Student: The target is a bacterial ABC transporter domain-containing protein: MASPDVALRAVGLKKHFGGLTAVSDVSVDVHTGEIHAVIGPNGAGKSTLINLLSGDLSVSAGEIMLGHDDITRLAPDRRARAGLGRSYQKTTIFPQFTAQENVRLAAQAHAASPLKMFGNVFSDADVNRRTREALEQAGLASRAQMTATHLSHGEQRQLEIAMVLATQPRIILLDEPLAGMGQSEARKVVDLIASLKKGRAVLVVEHDMDAVFELADRLTVMADGHVIASGLPQDVRTDPAVRLAYLGVEEDAA

The starting minibinder is: MKKKKKKKSLEKYEKLLEKMLKRLESFDESSSLEDVQKEFADGYLKLKKRFKKDGGDSEEGEELFYNMARQFYLGFNSVVRRLRRRRQRRRQ

Tutor: Every structure and every effect on binding here comes from computation, not experiment.

Student: What happens with L33F, Q37L, D42E and Q92N together? Binder Q37 hydrogen-bonds to the target backbone at T91 and I93, Q92 rests against target F17, and L33 and D42 make no lasting contact.

Tutor: This mutant is predicted to bind far more weakly, and it has no reliable placement on the target. No single mutation can be blamed, so the parent sequence stays.

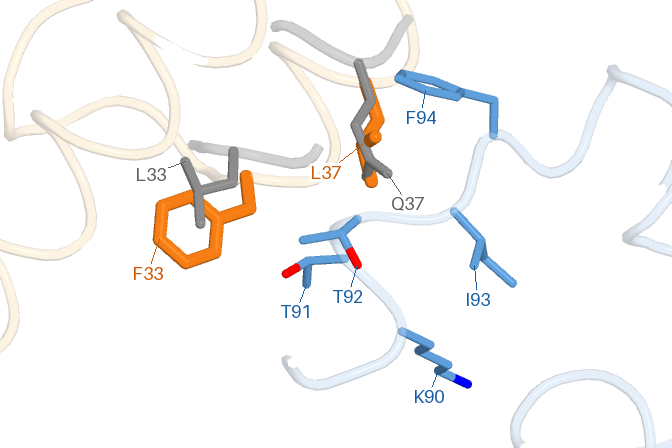
Q37L and L33F near target K90 through F94, with old side chains gray, new ones orange and target residues blue. Dashes in these pictures mark polar contacts in a single prediction; some don't hold up in repeat predictions, and the text doesn't count them.

Student: What about Q88L, in the binder's third helix? The glutamine lies against target loop residues D56 and L57.

Tutor: The modelled interface improves. Leucine keeps those contacts and adds target N51, probably because a nonpolar side chain settles better beside L57. Q88L joins the parent sequence.

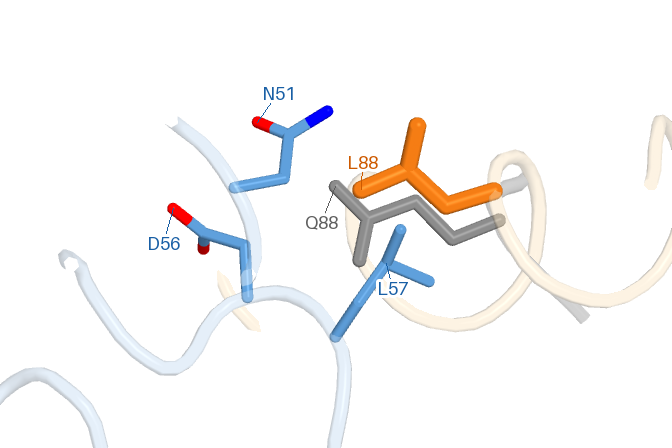
Q88L with target N51, D56 and L57.

Student: And F40L, in the second helix? The phenylalanine contacts target F94, F97 and L105.

Tutor: The predicted effect is strongly negative, with no dependable binding position. Leucine is hydrophobic too, but this patch may need the larger, flat ring. F40 stays.

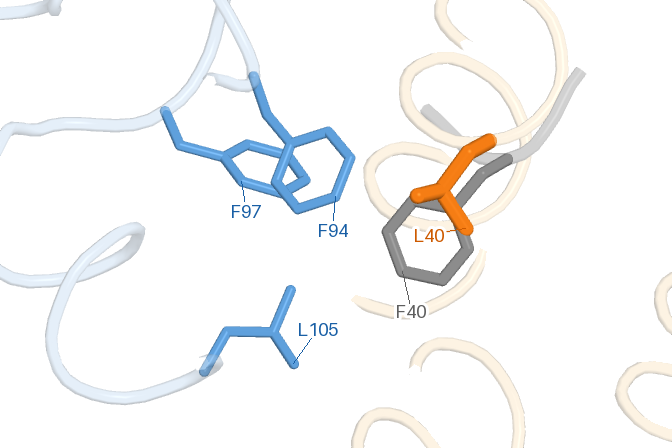
F40L with target F94, F97 and L105.

Student: How does Y73W fare? The tyrosine sits against target F94, L105 and A109.

Tutor: The modelled interface deteriorates sharply, so Y73 stays. Tryptophan keeps those neighbours and even hydrogen-bonds to the L105 backbone, so the contacts don't explain the loss. Its larger ring may fit poorly.

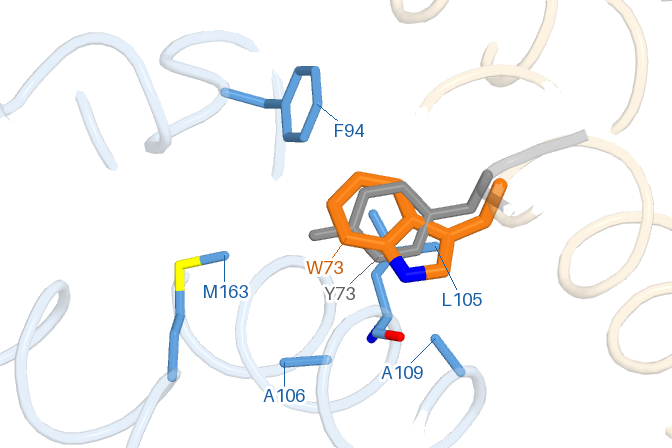
Y73W with target F94, L105 and A109.

Student: What does E63H do? The glutamate has no steady partner, though it lies near target D124 in the starting model.

Tutor: It is predicted to be beneficial and is carried forward. Histidine hydrogen-bonds to D124, so a likely repulsion between two acids gives way to a favorable pairing.

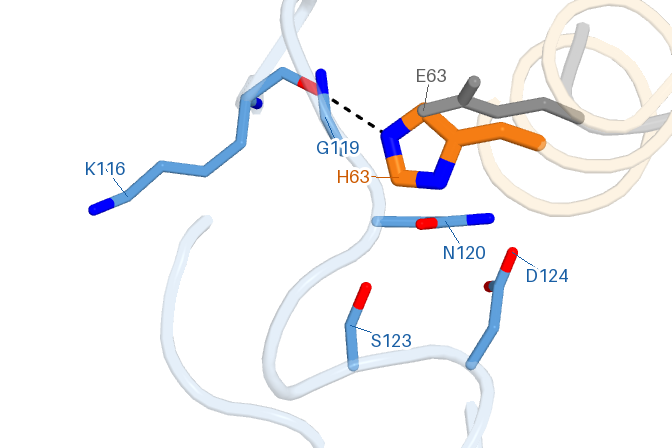
E63H with target N120, S123 and D124.

Student: Now take Q37M, Y66N, N77L and R81S together. In the parent sequence, Q37 hydrogen-bonds to the target's K90 and I93 backbone and touches T91 and F94. Y66 leans on target R104, N77 has no regular partner, and R81 meets target P76 and D77.

Tutor: This mutant is predicted to bind more tightly and becomes the parent sequence. M37 nestles against target T92 and F94. N66 hydrogen-bonds to target R104 and D124, and through a backbone bond to Q108. L77 only grazes target A109, as S81 does P76. Elsewhere, binder F76 gains target T92 and binder R85 gains P76, while binder L33 loses T91.

Student: Which mutation is responsible?

Tutor: None is isolated. Methionine plausibly suits F94, and asparagine the charged pair. Evidently the backbone bonds from Q37 are dispensable in this combination.

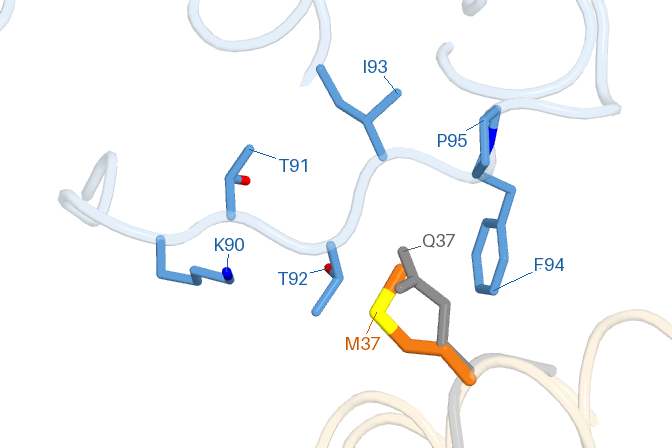
Q37M with target K90 through P95.

Student: What about R90N? This binder arginine has no stable contact with the target.

Tutor: It is predicted to be neutral. Asparagine finds no partner either, which probably explains why, although binder F40 loses its contact with target F97. The parent sequence stands.

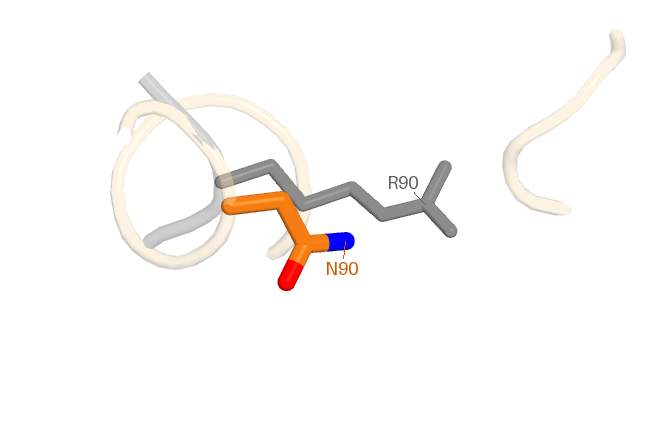
R90N, with no target residue close enough to draw.

Student: And F40V, E59S, Y73V and R85Q together? F40 and Y73 share target F94 and L105, also touching F97 and A109 respectively. R85 meets target D56 and P76, while E59 has no steady partner.

Tutor: Predicted binding is much weaker, no trustworthy pose emerges, and the mutant is dropped. Shrinking both rings plausibly empties the hydrophobic centre, consistent with F40L, but the individual effects can't be separated.

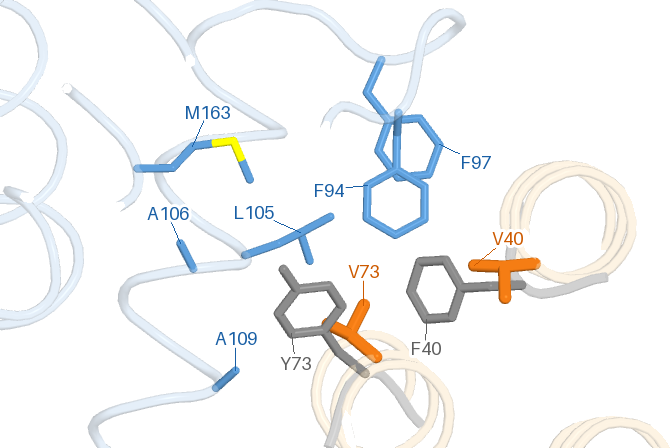
Y73V and F40V with target F94, F97, L105 and A109.

Student: How about E60V? This binder glutamate makes no persistent contact with the target.

Tutor: The predicted effect is negligible, so E60 stays. Valine also goes unpartnered, suggesting the position matters little. The contact between binder F40 and target F97 again drops out.

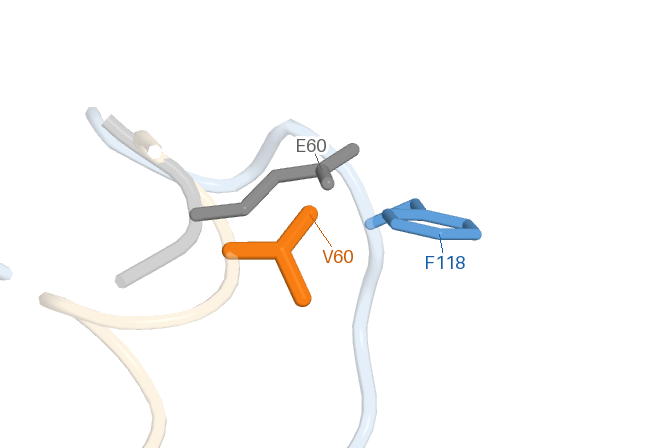
E60V near target F118.

Student: What happens with R70Y? The arginine lies along target Q108 and hydrogen-bonds to the backbone of Q108 and A111.

Tutor: The mutant is predicted to bind much more weakly and is set aside. Tyrosine rests on target Q108, A109 and A112, and binder N66 gains packing against R104, but the arginine's hydrogen bonds vanish. Backbone carbonyls near a helix end suit a positive hydrogen-bond donor, which probably explains the loss.

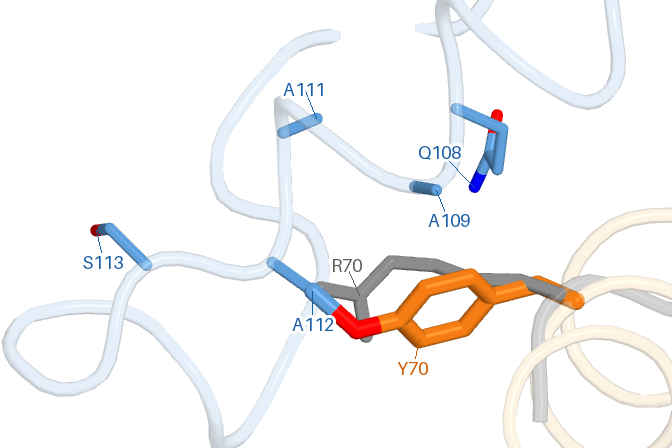
R70Y with target Q108, A109, A111 and A112.

Student: And R70F, replacing that same backbone-bonding arginine?

Tutor: The modelled interface deteriorates severely, so R70 stays. Phenylalanine touches the same residues as tyrosine, while binder Y44 loses target L105 and binder L74 loses A109. With either ring, packing apparently cannot replace the hydrogen bonds.

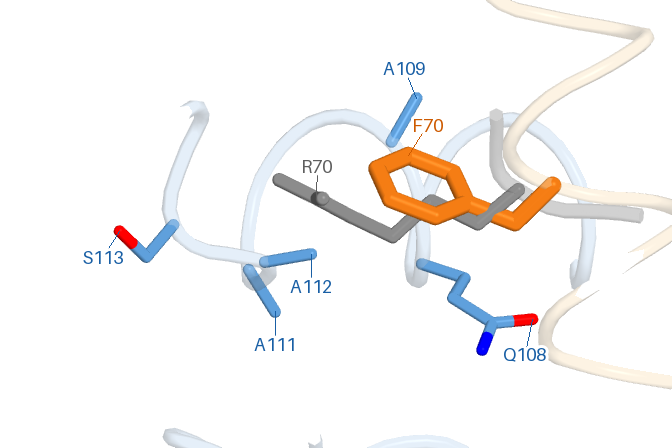
R70F with target Q108, A109, A111 and A112.

Student: What does F76K do? The phenylalanine sits against target T92 and F94.

Tutor: It is predicted to be highly deleterious, leaving the binder's placement uncertain. Lysine removes a ring and likely puts a charge against the hydrophobic F94. F76 is retained.

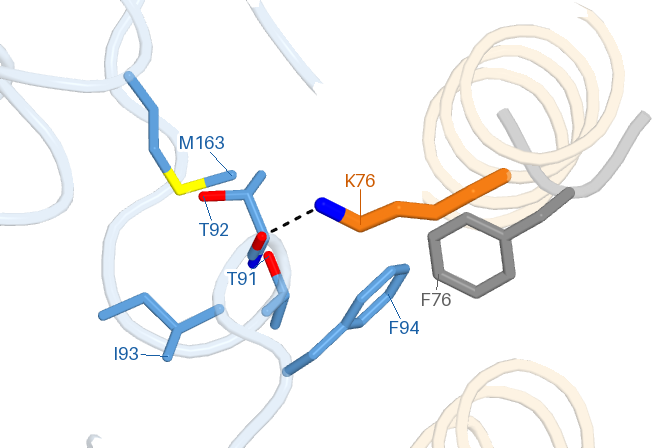
F76K with target T92, I93 and F94.

Student: How does R91P fare? This arginine, near the binder's end, has no regular target contact.

Tutor: Predicted binding is essentially unchanged, and R91 stays. Proline finds no partner; binder H63 gains target V121, while binder Q92 loses F17. Proline disrupts helices, but there is probably little to disrupt so near the terminus.

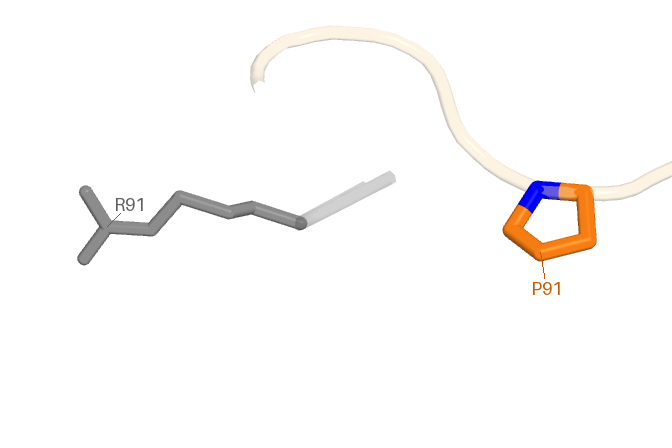
R91P, with the old binder laid onto the new pose and no target residue close enough to draw.

Student: And R89E? The arginine just brushes target L57.

Tutor: The modelled interface holds about level, so the mutation is not kept. Glutamate lies more fully against L57, but charge seems unimportant at this edge.

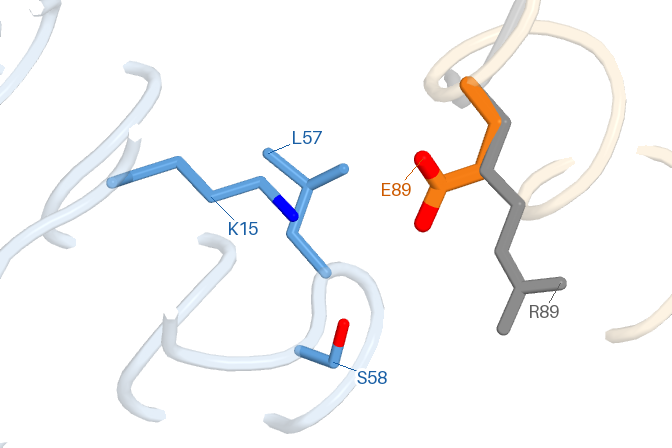
R89E with target K15, L57 and S58.

Student: Which design is best overall?

Tutor: The one carrying Q37M, E63H, Y66N, N77L, R81S and Q88L. It has a confidently modelled interface and is predicted to bind far more tightly than the start.

Its sequence is: MKKKKKKKSLEKYEKLLEKMLKRLESFDESSSLEDVMKEFADGYLKLKKRFKKDGGDSEEGEHLFNNMARQFYLGFLSVVSRLRRRRLRRRQ

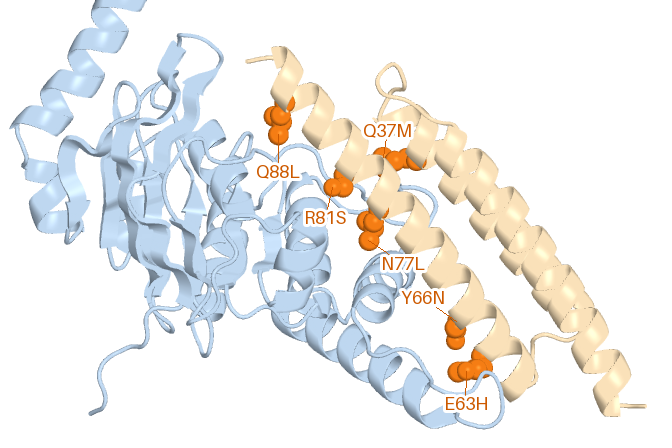
The final complex, with the target pale blue, the binder pale orange and the mutated side chains as orange spheres.

Student: What does this target want from a binder?

Tutor: The predictions favor aromatic side chains of the right size over target F94, F97 and L105: phenylalanine at binder positions 40 and 76, and tyrosine at 73. Binder Y44 also covers that patch, and K48 forms a salt bridge with target E101, though neither is varied.

Around this centre, they favor arginine at binder 70 for the target's Q108 and A111 backbone, histidine at 63 for D124, and leucine at 88 beside L57. Binder M37 and N66 look suitable, but are supported only as part of a group. Positions 60, 89, 90 and 91 appear tolerant.

The predictions argue against a smaller side chain at binder 40, tryptophan at 73, lysine at 76, aromatic rings at 70, and an acid facing target D124.